# Refining a nanobody against an archaeal DtxR-type protein

The starting design is a nanobody that rests its three binding loops (CDRs) and part of its framework against helices and loops of an archaeal HTH dtxR-type domain-containing protein.

Target: MRKAKDYLLTIYTLQRKYKVARVRDVANYLGLTKAAVTITVKGLVRRGLVKHERYSYIELTPQGESLAVPLYTSAQRLAAIFRELGMSSAIARSTAEYIVVSAPGNVLSQFLTALEAFKKGG

Starting nanobody: QVQLQESGGGLVQPGGSLRLSCAASGSLDGYLFVGWYRQVPGKERELVATILDTGATAFADSARGRFTISRGNAKNTVYLQMNNLKPEDTAVYYCWSDPDGTFDNGTWGQGTQVTVSS

Here is the predicted structure of the unmutated complex.
């Protein structure tokens, strides 16, 4: 599992849905402890991708956002396809997010291209 | 775990260009993060540019529009093209990679000095 992609996607998703991301919200979303989230968030801060000042809110930096938006867009595309195939919205979203954060980027790109081509041909 | 070695640093006049290369001892194919940081003495390392395994890139505000990052045709190389260099770009530049984005902090190169002065 690729932890950084999980965090980038989750923080962006929470910011879009609730305007803010908190350590507790990220932990609940990912099924992790707050301690584990805090450790990884500190790593992302050192990498310049996240700001987490005084433990109030977690924010993507503009650099973090540049990396997260394509992940979010891919997850939305894949979830939409899964819903068209008959999956419930909740399962479509969770499955799409899992694939997007777990697959290497070249694999994900090829998978989306093939799946979209199959949908048109079918 | 790969070993990273930077090259291409040196002395250049303001407005000049340099191309930094990062050679890995093995393939960087599928690495989650590969990128460049820089450090001025007495300050912490700061992000210059990074590229995710998806091809998405991010640049420090000071680098945007002047620098580009790319993976080489060989899967073990990353480049930083630096144009319109300014004295404030003077720093040691480090290549950095993180294969899976786990909390183990990834791998750093030894660094290459870039000096921009007349």
């Amino acid at each position: 599992m690729r932890k950084a992609k999980d965090y980038l996607l989750t923080i962006y998703t929470l910011q879009r849905k609730y305007k803010v991301a908190r350590v507790r919200d990220v932990a609940n979303y990912l099924g992790l402890t707050k301690a584990a989230v805090t450790i990884t968030v500190k790593g992302l801060v050192r990498r310049g991708l996240v700001k987490h000042e005084r433990y109030s809110y977690i924010e993507l930096t503009p650099q973090g956002e540049s990396l997260a938006v394509p992940l979010y867009t891919s997850a939305q595309r894949l979830a939409a396809i899964f819903r068209e195939l008959g999956m419930s919205s909740a399962i479509a979203r969770s499955t799409a997010e899992y694939i997007v954060v777990s697959a290497p980027g070249n694999v994900l790109s090829q998978f989306l291209t093939a799946l979209e081509a199959f949908k048109k041909g079918g | 775990q790969v070993q990273l070695q930077e090259s291409g640093g040196g002395l250049v006049q303001p407005g000049g260009s340099l191309r930094l290369s990062c050679a890995a001892s093995g393939s960087l194919d599928g690495y989650l993060f590969v990128g460049w940081y820089r450090q001025v003495p007495g300050k912490e390392r700061e992000l210059v540019a990074t590229i995710l395994d998806t091809g998405a890139t991010a640049f420090a505000d000071s680098a945007r529009g002047r620098f580009t990052i790319s993976r080489g045709n060989a899967k073990n190389t990353v480049y930083l093209q630096m144009n319109n260099l300014k004295p404030e770009d003077t720093a040691v530049y480090y290549c950095w990679s993180d294969p899976d984005g786990t909390f183990d902090n990834g791998t750093w190169g030894q660094g290459t000095q870039v000096t921009v002065s007349s």

Every structure and change in binding here is computed, not measured. Numbering is sequential along each chain.

CDR1 meets target A4, K5 and L49. CDR2 lies along target Q63 and L67 and reaches K5 and G105, while CDR3 meets target R2, A4, T40, G43 and R47. Each variant is built on and compared with the template, the best design so far.

## 1. Positions 33, 53 and 103

Problem: What follows from F to Y at position 33, D to E at 53 and F to Y at 103?

Solution: The variant underperforms badly in silico, with no reliable pose. In the template, F33 packs against target A4 and L49, F103 meets target T40 and G43, and D53 forms a salt bridge with target K5. Burying new hydroxyls may be costly, but no substitution is tested alone.

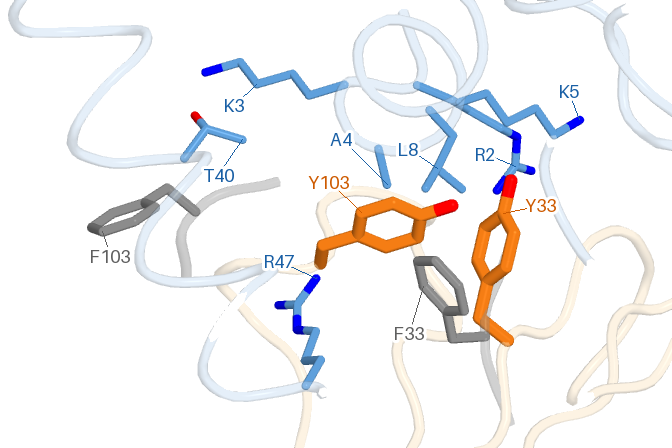
Substitutions at binder 103 and 33 near target A4 and T40, with old side chains gray, new ones orange and target residues blue. The close-ups each come from a single predicted structure, whose polar contacts are dashed; some don't hold up in repeat predictions, and the text doesn't count them.

## 2. Positions 53, 56 and 57

Problem: How does CDR2 take D to M at position 53, A to G at 56 and T to S at 57?

Solution: The prediction puts it far behind, without a dependable placement. Methionine cannot pair with the charge of target K5, and glycine removes the methyl that touches target L67. Either loss could matter.

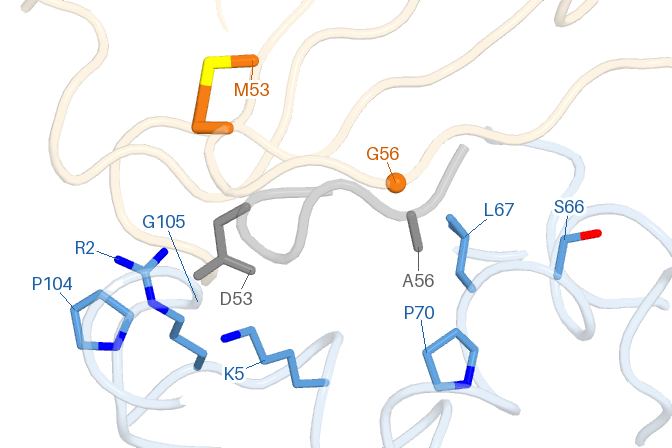
Substitutions at binder 53 and 56, overlaid on the template pose near target K5 and L67.

## 3. Positions 32, 53 and 59

Problem: What comes of L to A at position 32, D to G at 53 and F to T at 59?

Solution: It falls far behind in the prediction, its pose uncertain. Binder L32 in CDR1 and D53 in CDR2 both engage target K5, so trimming them plausibly removes packing and charge pairing together.

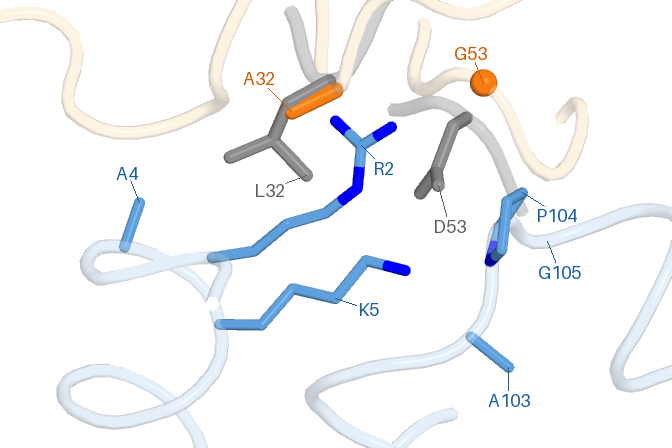
Substitutions at binder 53 and 32, overlaid on the template pose near target K5 and G105.

## 4. Positions 54, 59 and 100

Problem: What about T to S at position 54, F to Y at 59 and D to E at 100?

Solution: The variant runs about level in silico, and the template stays. Binder Y59 keeps the hydrogen bond to target Q63, which uses the binder's backbone. Packing fades between binder 54 and target G105, and between binder A56 and target L67, while E100, like D100, only grazes the target. These contacts appear to matter little here.

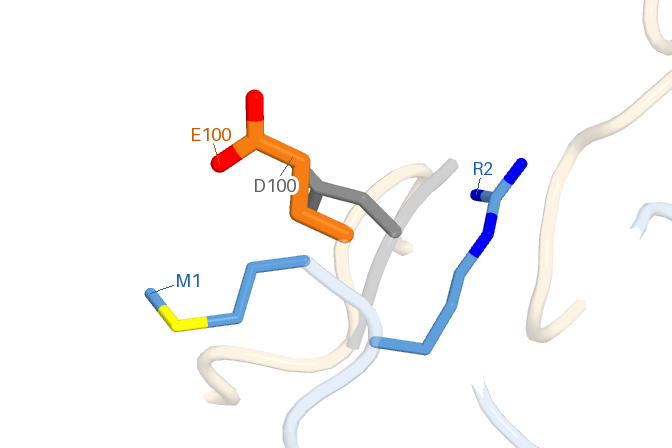
D to E at binder position 100, beside target M1 and R2.

## 5. Positions 53, 57 and 98

Problem: How do D to Y at position 53, T to D at 57 and D to Y at 98 fare?

Solution: Together they underperform severely in silico, and no trustworthy pose emerges. Binder 57 and 98 make little or no contact in the template, so suspicion falls on the bulky, neutral ring replacing the acid beside target K5.

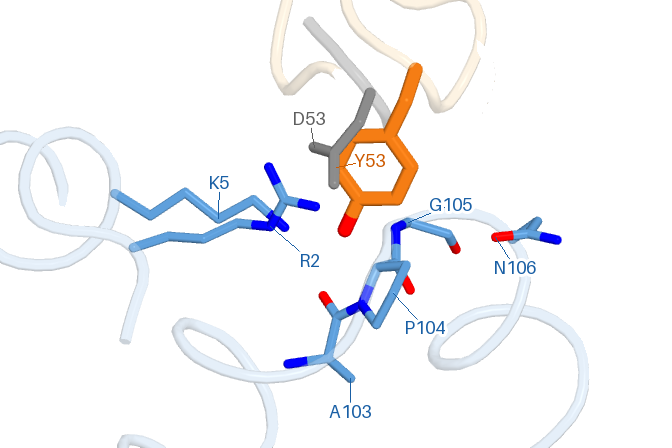
D to Y at binder position 53, overlaid on the template pose near target K5 and G105.

## 6. Positions 57, 58 and 101

Problem: What happens with T to W at position 57, A to V at 58 and G to I at 101?

Solution: The variant comes out far behind in the prediction and cannot be placed reliably. Binder A58 fits against target Q63 and L67, and G101 in CDR3 bonds backbone to backbone with target A4. Branched side chains may crowd these close approaches.

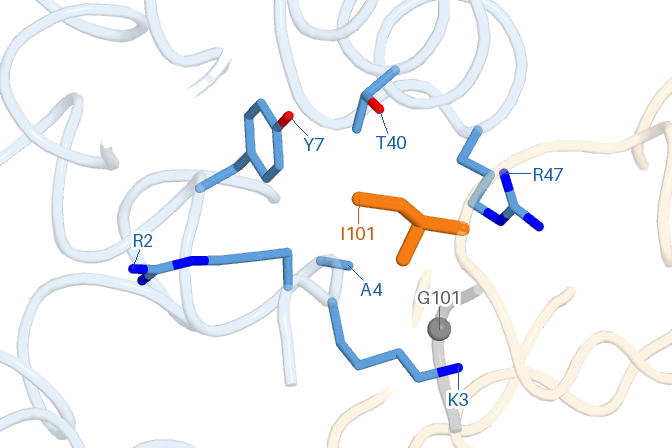
G to I at binder position 101, near target K3 and A4.

## 7. Positions 33, 52 and 58

Problem: Where do F to V at position 33, L to P at 52 and A to F at 58 leave the design?

Solution: It lands far behind in silico, with no settled pose. All three original residues pack against the target, binder L52 and A58 sharing target L67. Valine may leave a gap, proline may distort CDR2, and phenylalanine may not fit.

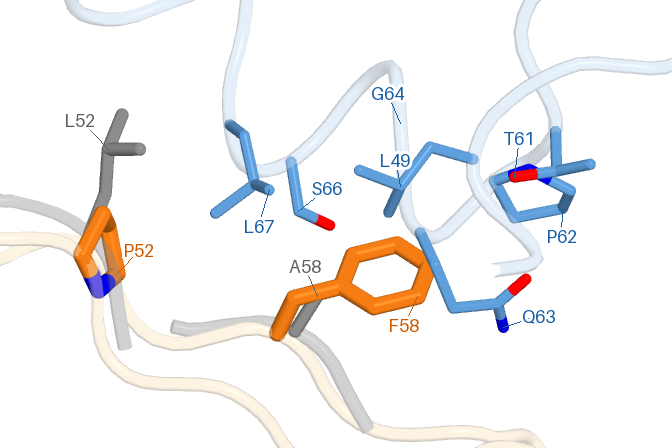
Substitutions at binder 58 and 52, overlaid on the template pose near target Q63 and L67.

## 8. Positions 31, 53 and 102

Problem: What results from Y to E at position 31, D to Q at 53 and T to E at 102?

Solution: This variant greatly underperforms in silico, its placement unresolved. Glutamine lacks the charge that binder D53 offers target K5. Binder Y31 has no steady contact and T102 only brushes target K3, so their roles are unclear.

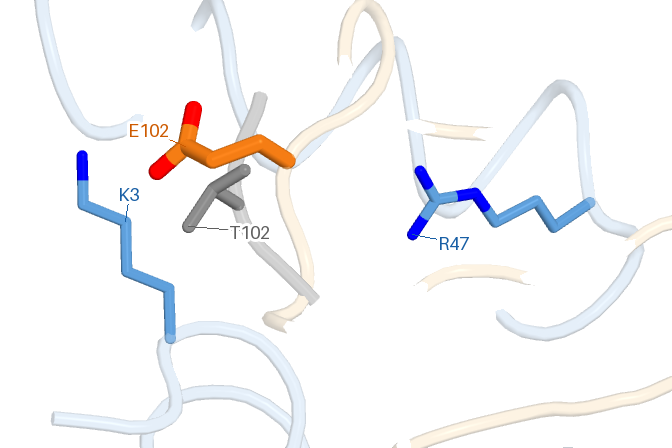
T to E at binder position 102, overlaid on the template pose near target K3 and R47.

## 9. Positions 96, 98 and 102

Problem: How does CDR3 take W to Y at position 96, D to E at 98 and T to E at 102?

Solution: The prediction leaves it far behind. Yet binder Y96 retains packing with target R47 and adds a hydrogen bond, E98 forms a salt bridge with that arginine, and binder D104 gains one with target R46. Position 102 loses only a glancing touch. The contacts do not explain the result.

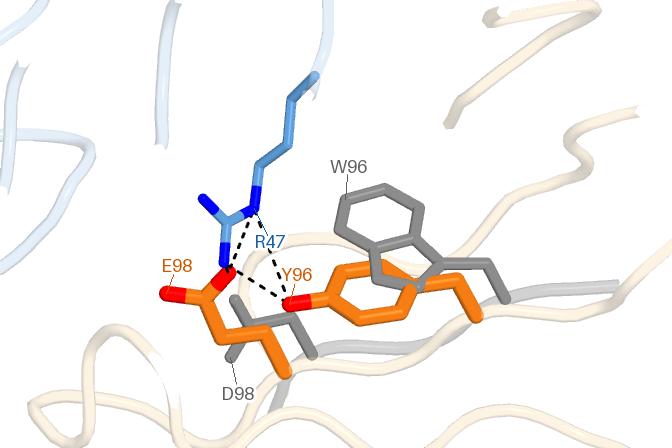
Substitutions at binder 96 and 98, beside target R47.

## 10. Positions 56, 59 and 99

Problem: What follows from A to S at position 56, F to L at 59 and P to E at 99?

Solution: The variant underperforms in silico. Binder S56 only skims target L67, and E99 loses proline's backbone hydrogen bond to target R2. Binder L59 still bonds to target Q63, and D104 gains a salt bridge with target R46. Lost packing or a looser CDR3 may outweigh that gain.

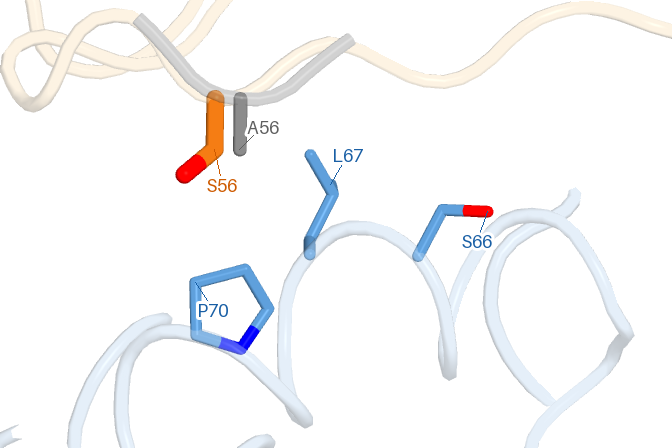
A to S at binder position 56, near target S66, L67 and P70.

## 11. Positions 30, 53 and 56

Problem: What about G to R at position 30, D to E at 53 and A to G at 56?

Solution: It trails far behind in the prediction, lacking a credible pose. Arginine brings positive charge near target R2, and glycine gives up the methyl facing target L67. Glutamate keeps the charge at 53 with a longer reach, and its effect cannot be separated.

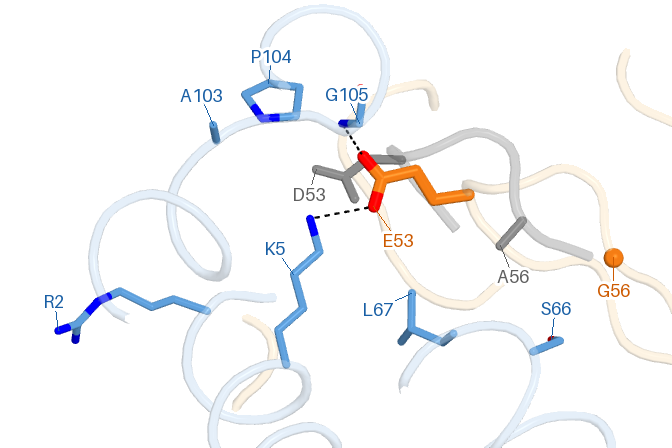
Substitutions at binder 53 and 56, near target K5 and L67.

## 12. Positions 33, 101 and 103

Problem: How do F to Y at position 33, G to T at 101 and F to V at 103 fare?

Solution: They underperform heavily in silico, leaving the pose in doubt. Threonine may hinder the backbone bond to target A4, valine covers less of target T40 and G43 than a ring can, and tyrosine adds polarity to a hydrophobic contact.

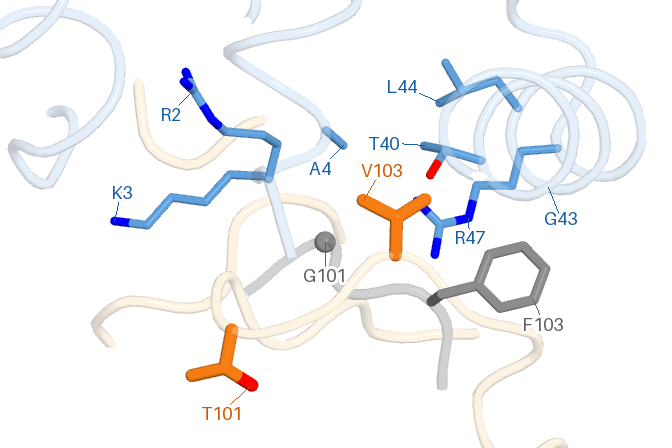
Substitutions at binder 103 and 101, near target A4, T40 and G43.

## 13. Positions 58, 102 and 105

Problem: What comes of A to S at position 58, T to S at 102 and N to E at 105?

Solution: The variant finishes far behind in the prediction, with no firm placement. Of the three, only A58 packs against the target in the template. A hydroxyl beside target L67 may be unwelcome, though the contacts hardly explain so large a drop.

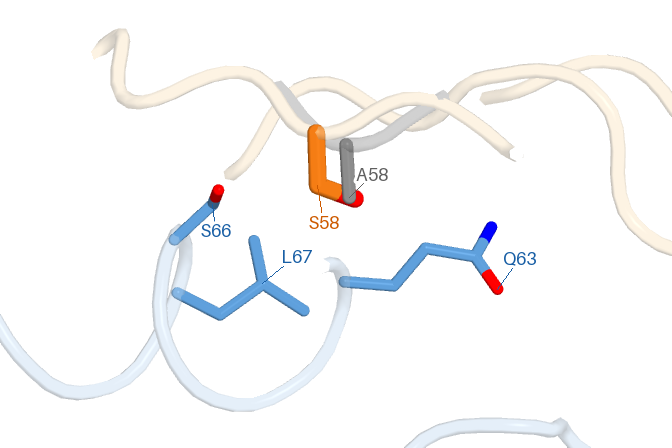
A to S at binder position 58, near target Q63 and L67.

## 14. Positions 32, 50 and 53

Problem: What happens with L to D at position 32, T to I at 50 and D to E at 53?

Solution: It comes out ahead in the prediction and becomes the template, carrying all three substitutions forward. Binder D32 keeps leucine's packing against target K5 and adds salt bridges to K3 and K5. Where T50 grazes target L67, I50 packs against target L49. Binder E53 gives up the salt bridge but rests on target P104 and still bonds to the backbone of G105.

Nearby, binder F33 trades target L49 for K5 and L8, binder F103 picks up target L49, and binder A56 loosens from target L67. An acid between two lysines and a hydrocarbon beside leucines both make chemical sense, though neither is isolated.

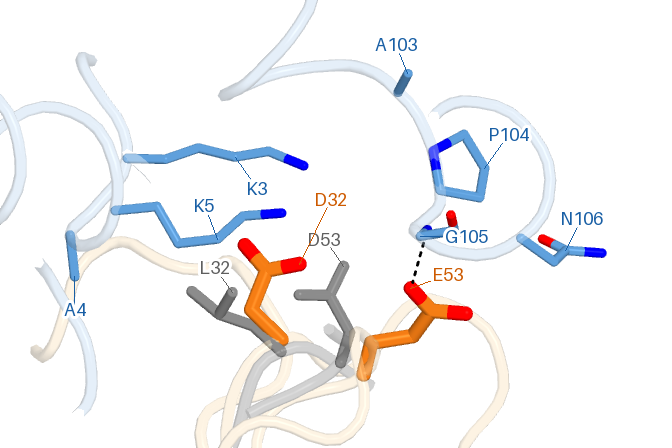
Substitutions at binder 53 and 32, near target K3, K5 and P104.

## 15. Positions 50, 105 and 106

Problem: What results from I to T at position 50, N to V at 105 and G to L at 106?

Solution: The variant underperforms sharply in silico and has no reliable pose. Threonine presumably surrenders isoleucine's packing with target L49. The starting design docks with T50, however, so the CDR3 substitutions may also hurt, perhaps through loop shape, as neither site has a steady contact.

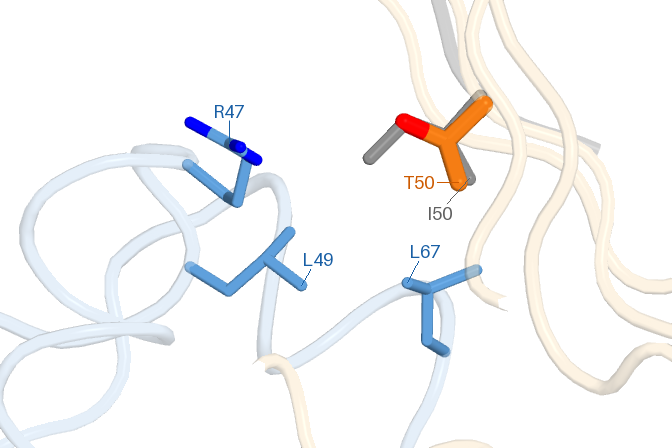
I to T at binder position 50, near target L49 and L67.

## 16. Positions 56, 104 and 105

Problem: How do A to V at position 56, D to Y at 104 and N to H at 105 fare?

Solution: The variant outperforms the template in silico and replaces it, keeping all three. Binder V56 packs against target L67 and P70, which alanine only skims. Binder Y104 reaches target M1 and I39, where aspartate has no steady partner, and position 105 still has none. Added hydrophobic contact is the likely benefit, but the credit cannot be divided.

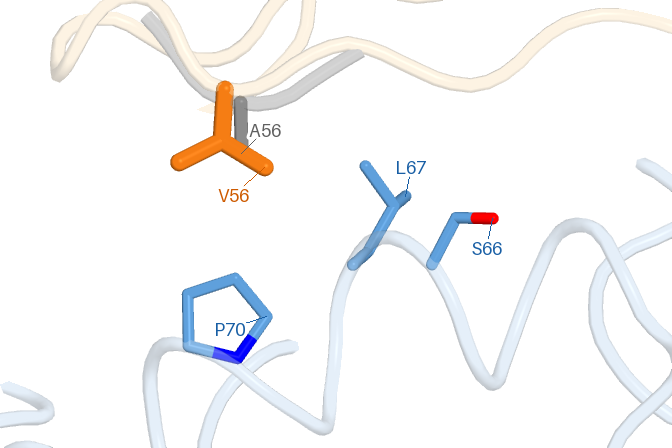
A to V at binder position 56, near target L67 and P70.

## 17. Positions 33, 96 and 101

Problem: What about F to K at position 33, W to F at 96 and G to N at 101?

Solution: The prediction puts it far behind, with no dependable pose. Binder F33 nestles among target A4, K5, L8 and L67, where lysine would probably bury charge beside a like charge. A smaller ring against target R47 and a side chain at 101 may add to the cost.

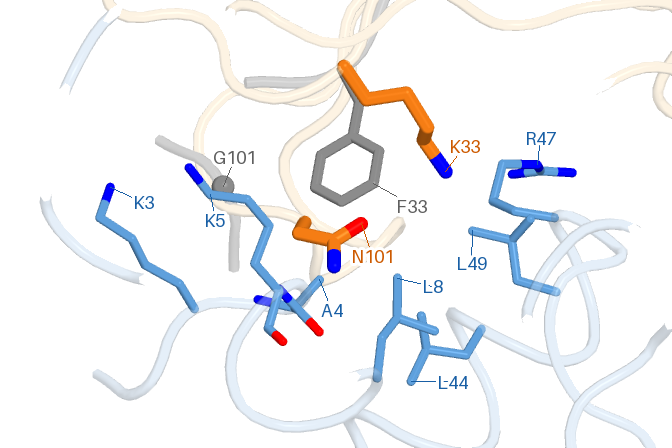
Substitutions at binder 101 and 33, overlaid on the template pose near target A4, K5 and L8.

## 18. Positions 32, 59 and 96

Problem: What follows from D to I at position 32, F to L at 59 and W to Y at 96?

Solution: It underperforms by a wide margin in silico. Binder I32 still touches target K5 but loses both salt bridges, and packing by binder F33 and F103 shifts. Binder E53 now pairs with target K5, L59 keeps its backbone bond, and Y96 adds a hydrogen bond to target R47. Losing the acid is a plausible cause, but Y96 also appears in variant 9 and may share the blame.

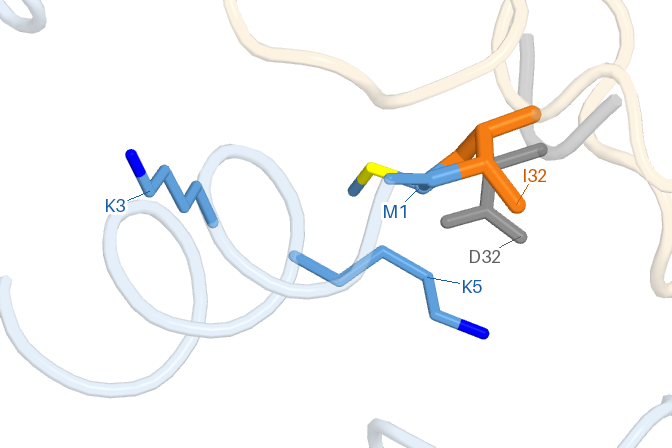
D to I at binder position 32, near target K3 and K5.

## The resulting design

Variant 16 is the best overall, far ahead of the start in the prediction. It carries D32, I50, E53, V56, Y104 and H105.

Final nanobody: QVQLQESGGGLVQPGGSLRLSCAASGSLDGYDFVGWYRQVPGKERELVAIILETGVTAFADSARGRFTISRGNAKNTVYLQMNNLKPEDTAVYYCWSDPDGTFYHGTWGQGTQVTVSS

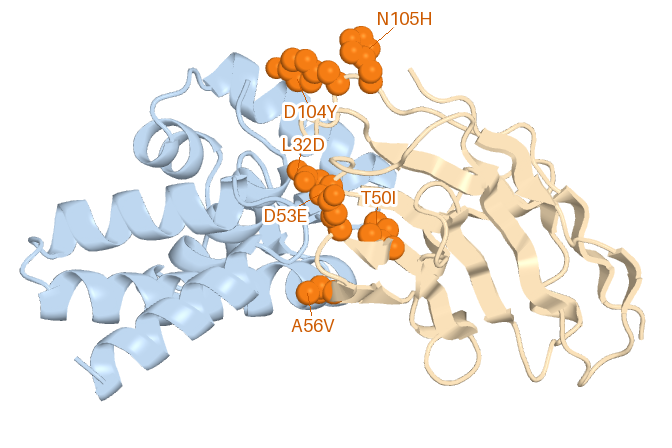
The final complex, with the target pale blue, the binder pale orange and side chains that differ from the start as orange spheres.

## What this target wants

Because substitutions come in groups, these preferences are inferences. The predictions favor an acid at binder 32, facing target K3 and K5. They favor aliphatic side chains at binder 50, 52 and 56 over target L49, L67 and P70, with a small alanine at 58. Aromatic rings carry much of the rest: binder F33 against target A4 and L8, binder Y37, W96 and F103 around target R47, and binder Y104 against target M1 and I39. Glycine at 101 suits the backbone bond to target A4.

The predictions argue against replacing binder F33, W96 or F103, enlarging 58 or 101, or making 53 neutral. Glutamate at 53 comes out ahead only alongside D32 and I50. Extra salt bridges are no guarantee, since the variants that gain them at target R46 or R47 fall behind in silico.